# Side-chain chemistry at a minibinder interface with a PD(D/E)XK domain protein

This site on the PD(D/E)XK endonuclease domain-containing protein from a Chloroflexota bacterium poses a mixed chemical problem. Its strands present nonpolar and small polar side chains, while the surrounding loops carry arginine, lysine and amide groups. A binder, here a 65-residue minibinder, has to cover the nonpolar surface while accommodating the charges around it.

Target sequence: MESQMKRDTNLIGDLTEIEVTRALLRSGRRLLKPLASSERYDIAIDNGDGSLTRVQCKTGVLTAGRIVFRVCSTDGRRPRGVPYVGFVDAFAIFCPQNGKSYLVPLSVVANCRTMSALRAVPALNNQKRGIREAAEFEITSK

Starting binder sequence: MEEKRKKVIELAEKIIALGDVDFDEDNPIIYLLHYAYKVYMGEPIDPEDIDELIEEAEEVLEEMQ

Computed backbone of the complex, before any changes:
Amino acid sequence: MESQMKRDTNLIGDLTEIEVTRALLRSGRRLLKPLASSERYDIAIDNGDGSLTRVQCKTGVLTAGRIVFRVCSTDGRRPRGVPYVGFVDAFAIFCPQNGKSYLVPLSVVANCRTMSALRAVPALNNQKRGIREAAEFEITSK
Amino acid sequence: MEEKRKKVIELAEKIIALGDVDFDEDNPIIYLLHYAYKVYMGEPIDPEDIDELIEEAEEVLEEMQ
């Protein structure tokens, strides 16, 4: 009998953090890890000028050409989460379906309360304003 | 329950495919996506919420077509 997917939720999150870390390192970024598990961010990028970028890792799910991710923290029972403003500077998104990672400044999704998305497939017939194109945020190797 | 979880995913994919979603507001589409995300991640969903969610999502889909 196969294992239930409920235990796999923790694994999915762990793999996301690993893949994001790998992508950020391969892009030439220097990374720091908070010692305390109570911090609201998972990784810090050392920018080299005395500043840090605090990064929260999220799994991005590819759905109908968009990579959808949560922009709030939840306890798993309610849609209302705790906002990241003031504690996080960016989201790092790993999409398991396409194997790519993205670094999205918090300002890009600051108006989103619960979910946000990146467009992974350009809309040939859609020229709407405010499109968050995934390719603009892709973490690429140096 | 498995059938309903699959239905949530199906509805989310159809609605997203038909048009732009306004992520700057909490609306029925955002709630659908939140629950679809829970299904993808294997997170628990309150059974009472899922029936209401499916009904609302089907109404949204009908209006978009």

All structures and outcomes below are computed predictions, plausible but untested by experiment. Each step mutates the binder and is compared with the parent sequence, the best design up to that point.

## Helix 2 and the loop before it

The first step, Ile30Ala, shortens a helix 2 side chain that rests against target Thr114 and Met115. Predicted affinity falls. Alanine makes no lasting contact, and the backbone hydrogen bonds from binder Met41 and Gly42 to target Thr9 also disappear, suggesting that bulk here helps seat the whole helix.

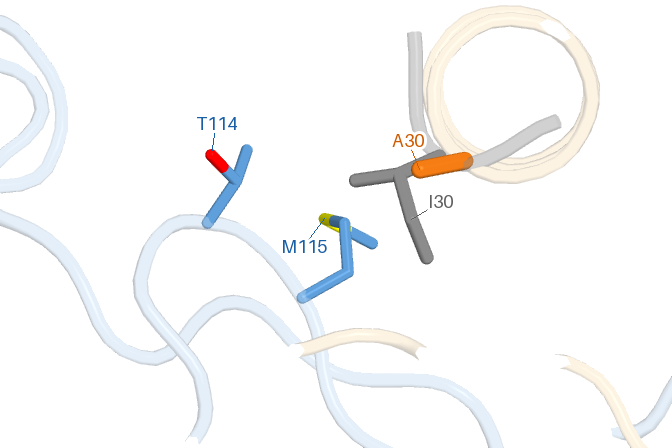
Ile30Ala beside target Thr114 and Met115, with the old side chain gray, the new one orange and target residues blue. The close-ups each come from a single predicted structure, whose polar contacts are dashed; only those that persist from model to model count as bonds in the text.

Asp24Ser and Ile30Met come together, replacing that isoleucine and a loop aspartate that touches target Asn111 and forms a salt bridge with Arg132. The result is a large predicted loss, with no reliable bound arrangement. Either the missing charge or the more flexible methionine could be responsible.

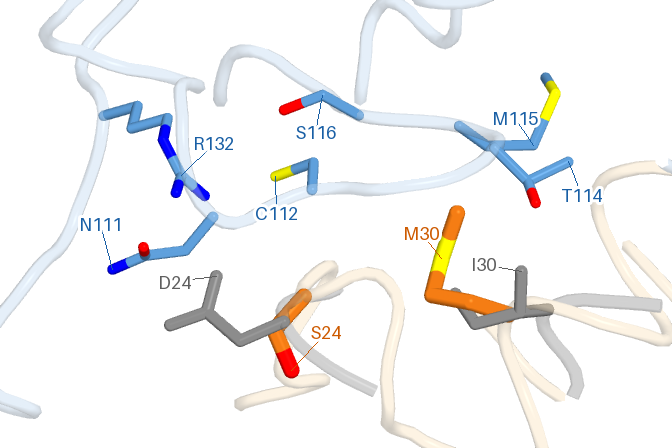
Asp24Ser and Ile30Met overlaid on the parent's pose, near target Asn111, Thr114, Met115 and Arg132.

Tyr40His alters the helix 2 ring that covers target Val61. This variant is expected to be a much weaker binder, and it cannot be placed on the target with confidence. A smaller, more polar ring may cover valine less well, at least in this sequence.

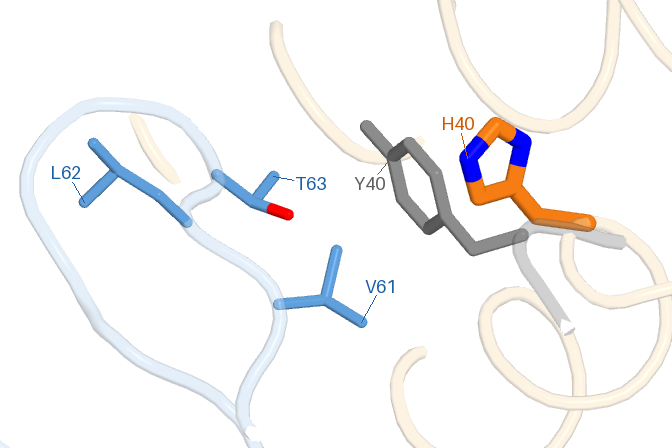
Tyr40His overlaid on the parent's pose, near target Val61, Leu62 and Thr63.

In the loop, Asp20Glu lengthens an acid that pairs with target Arg66 and Lys128. Predicted binding is weaker. Glutamate lies against target Gln127 and makes neither salt bridge, probably because the extra methylene carries its charge out of position.

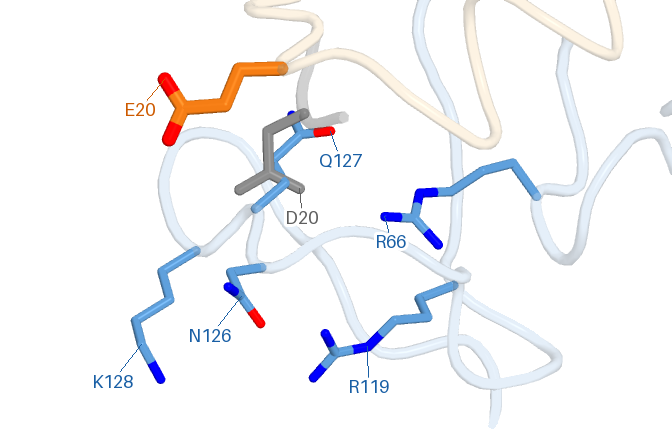
Asp20Glu with target Arg66, Gln127 and Lys128.

Tyr37Arg replaces a helix 2 residue that hydrogen-bonds to the backbone of target Thr59 and nestles among Val61, Val68, Phe69, Arg70 and Met115. The mutation is expected to hurt badly, and no dependable complex emerges. A flexible cation is probably a poor substitute for a ring in a largely nonpolar pocket already bordered by arginine.

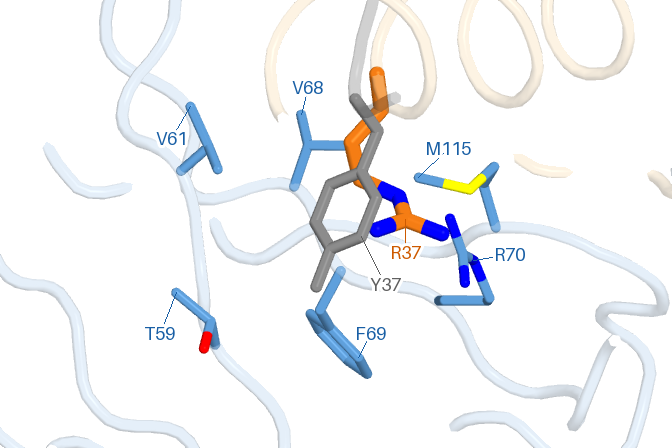
Tyr37Arg overlaid on the parent's pose, among target Thr59, Val61, Phe69, Arg70 and Met115.

Phe23Leu exchanges the loop's aromatic ring, which lies across target Met115, Ser116 and Ala117, for a branched chain. Predicted affinity drops. Leucine reaches only Ala117. Contacts appear elsewhere, including a hydrogen bond from binder His34 to target Arg70, but apparently do not make up for the ring's broad coverage.

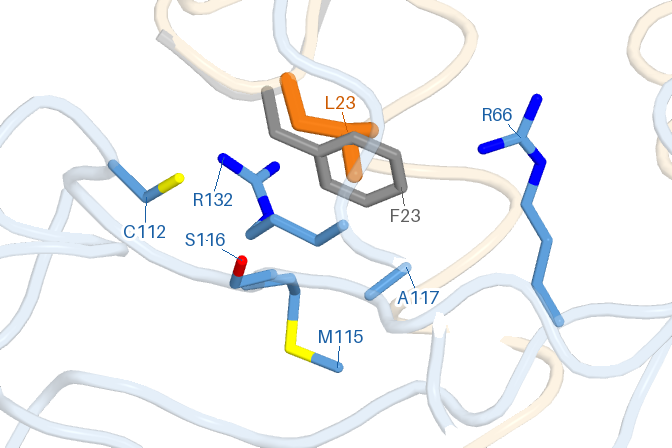
Phe23Leu with target Met115, Ser116 and Ala117.

Asp24Glu extends the loop acid that meets target Asn111 and pairs with Arg132. This is expected to help, and the variant becomes the parent sequence. Glutamate keeps the Asn111 contact but gives up the salt bridge, while binder Asp20 gains hydrogen bonds to target Gln127 and the backbone of Lys128 and Arg129. The benefit may therefore be indirect, arising from how the loop settles.

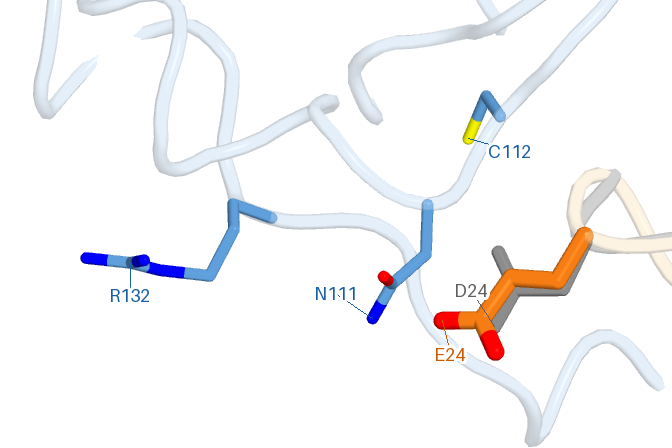
Asp24Glu with target Asn111, Cys112 and Arg132.

The next step combines Asp20Trp with Ile30Met. Binder Asp20 now holds those hydrogen bonds and a salt bridge to target Arg129, while Ile30 meets target Thr114 and Met115. Predicted binding is far weaker. Tryptophan finds no stable partner, methionine retains only Met115, and binder Asp26 loses its hydrogen bond to target Thr114. Removing the aspartate's polar network is a plausible cause, although the methionine may contribute.

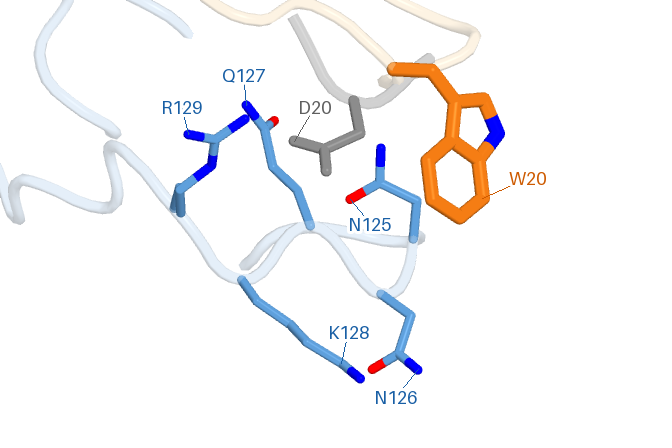
Asp20Trp with target Gln127, Lys128 and Arg129.

## Helices 1 and 2 against the target strands

His34Tyr and Tyr40His change two rings on helix 2. The histidine touches target Arg70, Gly76, Thr114 and Met115, and the tyrosine touches Val61. Predicted affinity falls sharply, leaving the binder's placement uncertain. This resembles the result for Tyr40His alone, so it says little about tyrosine at position 34.

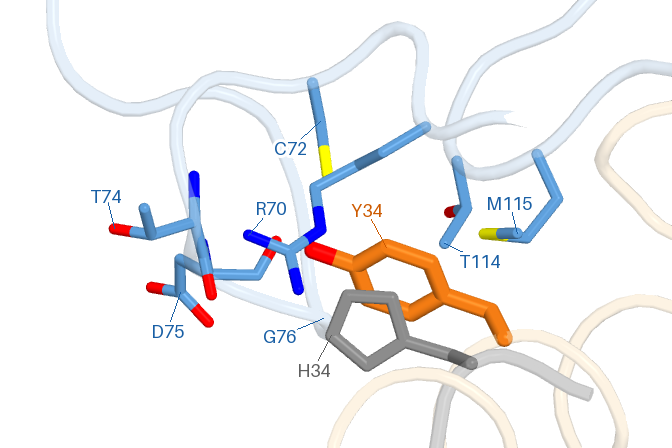
His34Tyr overlaid on the parent's pose, near target Arg70, Gly76, Thr114 and Met115.

Asp22Asn neutralizes a loop residue paired with target Arg129, while Tyr40Gln replaces the ring over target Val61. Together they give a predicted loss. Glutamine still reaches Val61, but asparagine has no persistent contact, and binder Asp20 loses its hydrogen bond to the Arg129 backbone. A loosened loop could explain this, as could the missing ring.

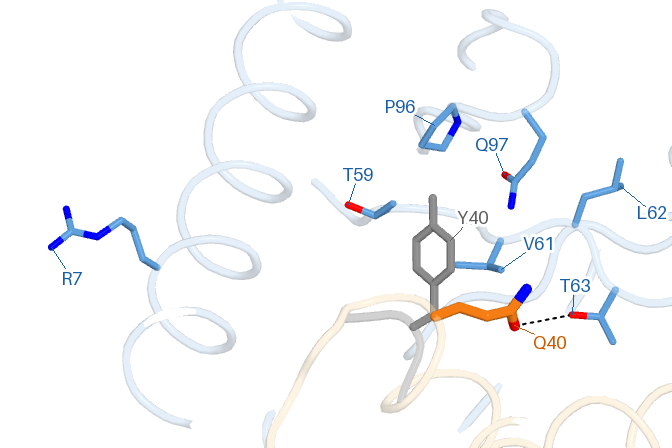
Tyr40Gln with target Thr59, Val61 and Thr63.

Ile16Leu is paired with Val39Ile. On helix 1, Ile16 contacts target Ala64 and Arg66, with a backbone hydrogen bond to the latter; Val39 on helix 2 has no regular target partner. Predicted affinity rises, and both mutations join Asp24Glu in the parent sequence. Leucine keeps the hydrogen bond and now lies against target Thr63 and Ala64, while isoleucine stays off the interface. Altered branching at 16 may improve the fit, but an internal effect of position 39 cannot be excluded.

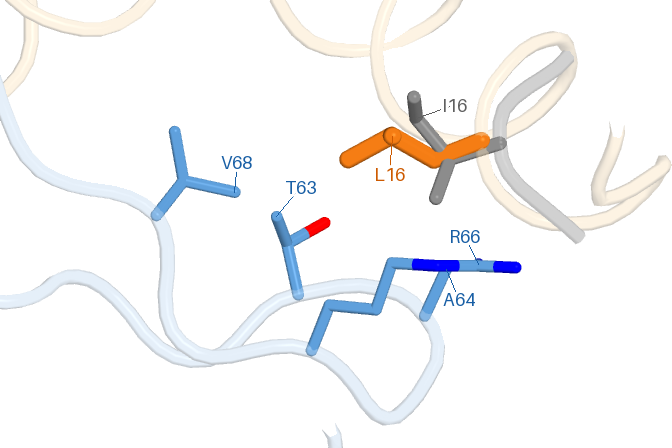
Ile16Leu with target Thr63, Ala64 and Arg66.

## The rim near target Arg77 and the supporting scaffold

Val8Ile changes a helix 1 residue without steady target contact, and the accompanying His34Tyr replaces a ring that now touches target Thr114 and Met115. Predicted binding is about the same, so the parent is retained. Tyrosine keeps those partners, adds target Arg70, Cys72, Arg78 and Pro79, and hydrogen-bonds to Thr74. The extra contacts bring no evident benefit, perhaps because stripping water from this polar rim offsets them.

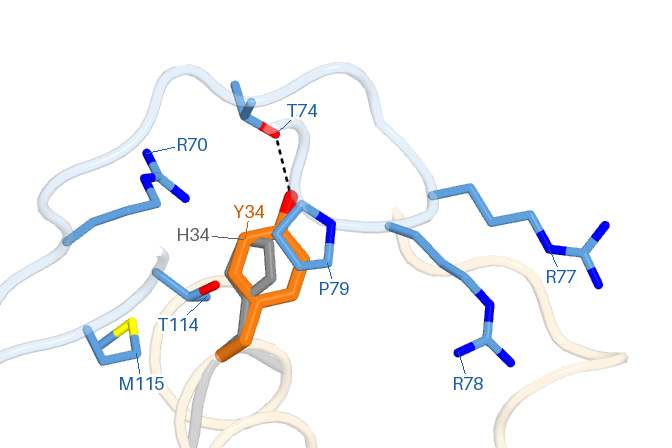
His34Tyr with target Arg70, Thr74, Arg78, Pro79, Thr114 and Met115.

His34Tyr and Tyr40His are then applied to the current parent, replacing the rings against target Thr114 and Met115 and against Val61, respectively. The pair is again expected to hurt severely, and yields no trustworthy pose. Since Tyr34 is tolerated in the preceding step, His40 or the combination is the likelier cause.

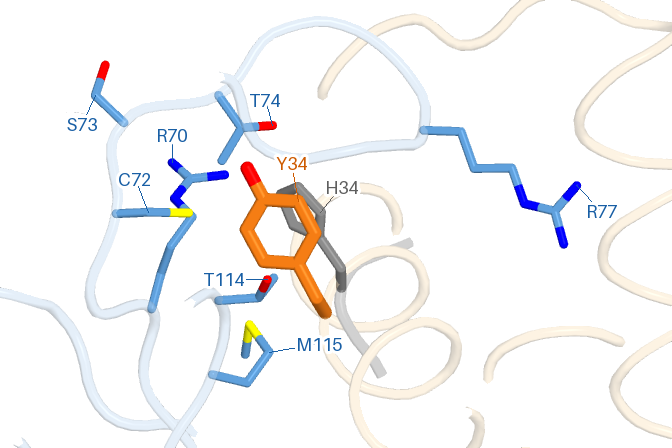
His34Tyr overlaid on the parent's pose, near target Arg70, Thr74, Thr114 and Met115.

Leu53Asn places an amide on helix 3, at a position with no sustained target contact. The variant is expected to be a weaker binder. Asparagine does not engage the target either, so the contacts offer no explanation. Losing a nonpolar, helix-favoring residue may destabilize the binder's own fold.

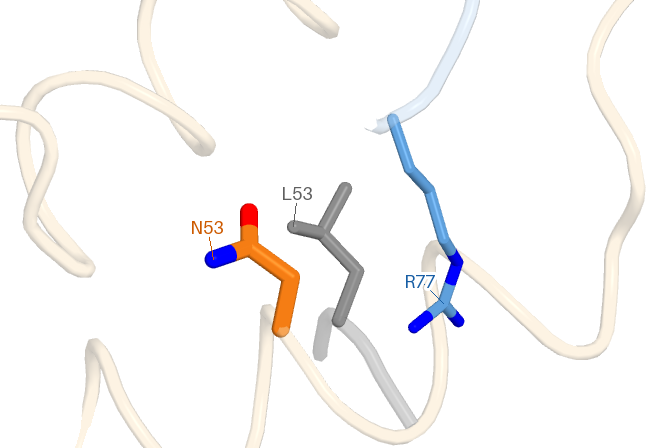
Leu53Asn with target Arg77.

His34Tyr and Tyr35Asn alter neighbors on helix 2, the first resting on target Thr114 and Met115, the second only grazing Arg77. Predicted affinity is essentially unchanged, and neither is kept. The new tyrosine spreads along the target loop, asparagine hydrogen-bonds to the backbone of Arg77, and binder Lys38 to that of target Gly76. These bonds may merely replace ones made with water.

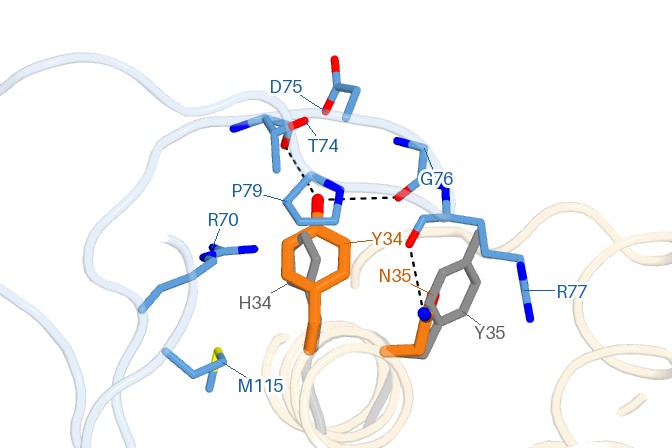
His34Tyr and Tyr35Asn with target Arg70, Gly76, Arg77 and Pro79.

Asn27Asp adds a charge at a loop position lacking a consistent target partner, alongside His34Tyr at the contact with target Thr114 and Met115. The outcome is a predicted loss. Tyrosine keeps both partners and adds target Arg70, the new aspartate stays unengaged, and binder Asp26 loses its hydrogen bond to Thr114. Adjacent acids may disturb the loop, though Asn27Asp is not tested alone.

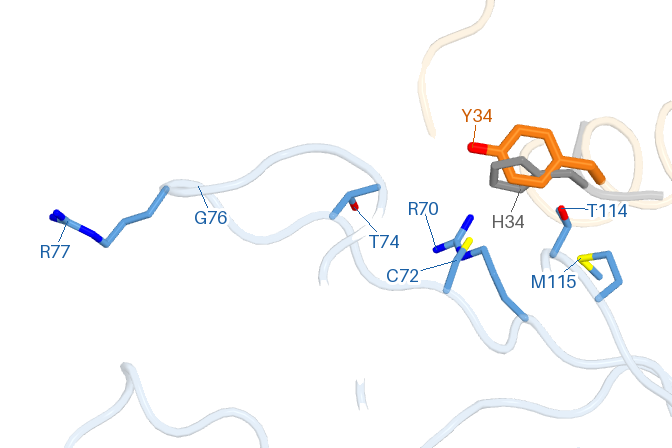
His34Tyr with target Arg70, Thr114 and Met115.

## The ends of helix 2 and the flanking loops

Ile30Val trims the side chain against target Thr114 and Met115, while Tyr40His changes the ring over Val61. Predicted binding holds roughly level, and the parent stays. Valine only brushes its partners and histidine maintains the Val61 contact. Binder Phe23 also reaches target Cys112, and binder Asp49 pairs with target Arg77. A small shift in seating may accommodate His40 here, so its cost appears to depend on context.

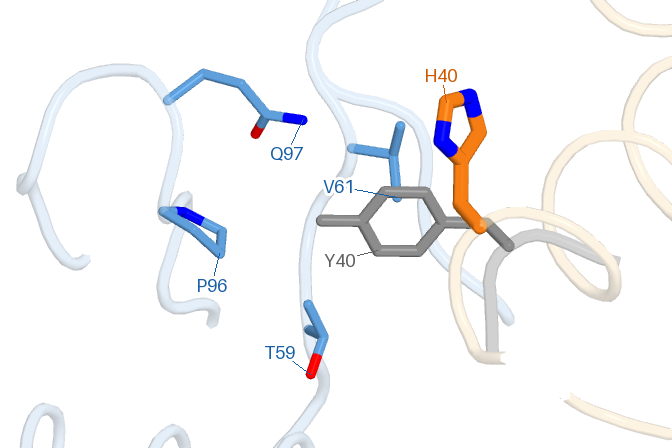
Tyr40His with target Thr59, Val61, Pro96 and Gln97.

Phe23Met replaces the ring across target Met115, Ser116 and Ala117, and Glu43Lys reverses a loop charge paired with target Arg70. Predicted affinity falls steeply. Methionine touches only Ser116, while lysine turns to target Thr9 and a salt bridge with Asp75. Binder Leu16 also loses target Thr63, and binder His34 loses target Thr114 and Met115. Reduced packing and the altered charge pairing may both unsettle the interface.

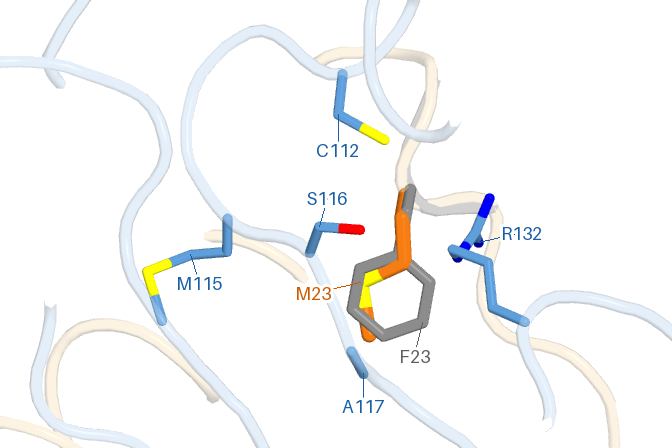
Phe23Met with target Met115, Ser116 and Ala117.

## The assembled interface

The best design carries Ile16Leu, Asp24Glu and Val39Ile. It has a confidently modelled interface and is expected to be a much stronger binder than the starting sequence.

Final binder sequence: MEEKRKKVIELAEKILALGDVDFEEDNPIIYLLHYAYKIYMGEPIDPEDIDELIEEAEEVLEEMQ

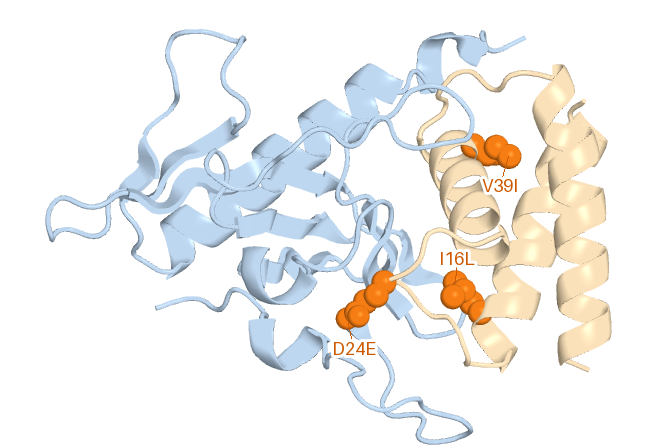
The final complex, with the target pale blue, the binder pale orange and the side chains from Ile16Leu, Asp24Glu and Val39Ile as orange spheres.

The predictions favor a binder with a nonpolar, largely aromatic center. Tyr37 fills the pocket beside target Val61 and Met115 while bonding to the Thr59 backbone, Phe23 spans target Met115 to Ala117, and Ile30 supplies branched bulk against target Thr114 and Met115. Tyrosine is the most dependable residue tried at binder position 40, with histidine tolerated only alongside Val30. Leu16, introduced together with Ile39, covers target Thr63 and Ala64.

Around this center, they favor precisely placed acids on the binder: the short aspartate at 20 near target Lys128, the longer glutamate at 24 by target Asn111, Asp26 bonded to target Thr114, and Glu43 paired with target Arg70. They argue against stripping bulk from the central side chains, putting arginine at 37 or making scaffold position 53 polar. Every variant that removes an interface acid also has weaker predicted binding, though each carries a second mutation. Extra contacts from binder positions 34 and 35 to the polar rim bring no predicted gain in the combinations tried.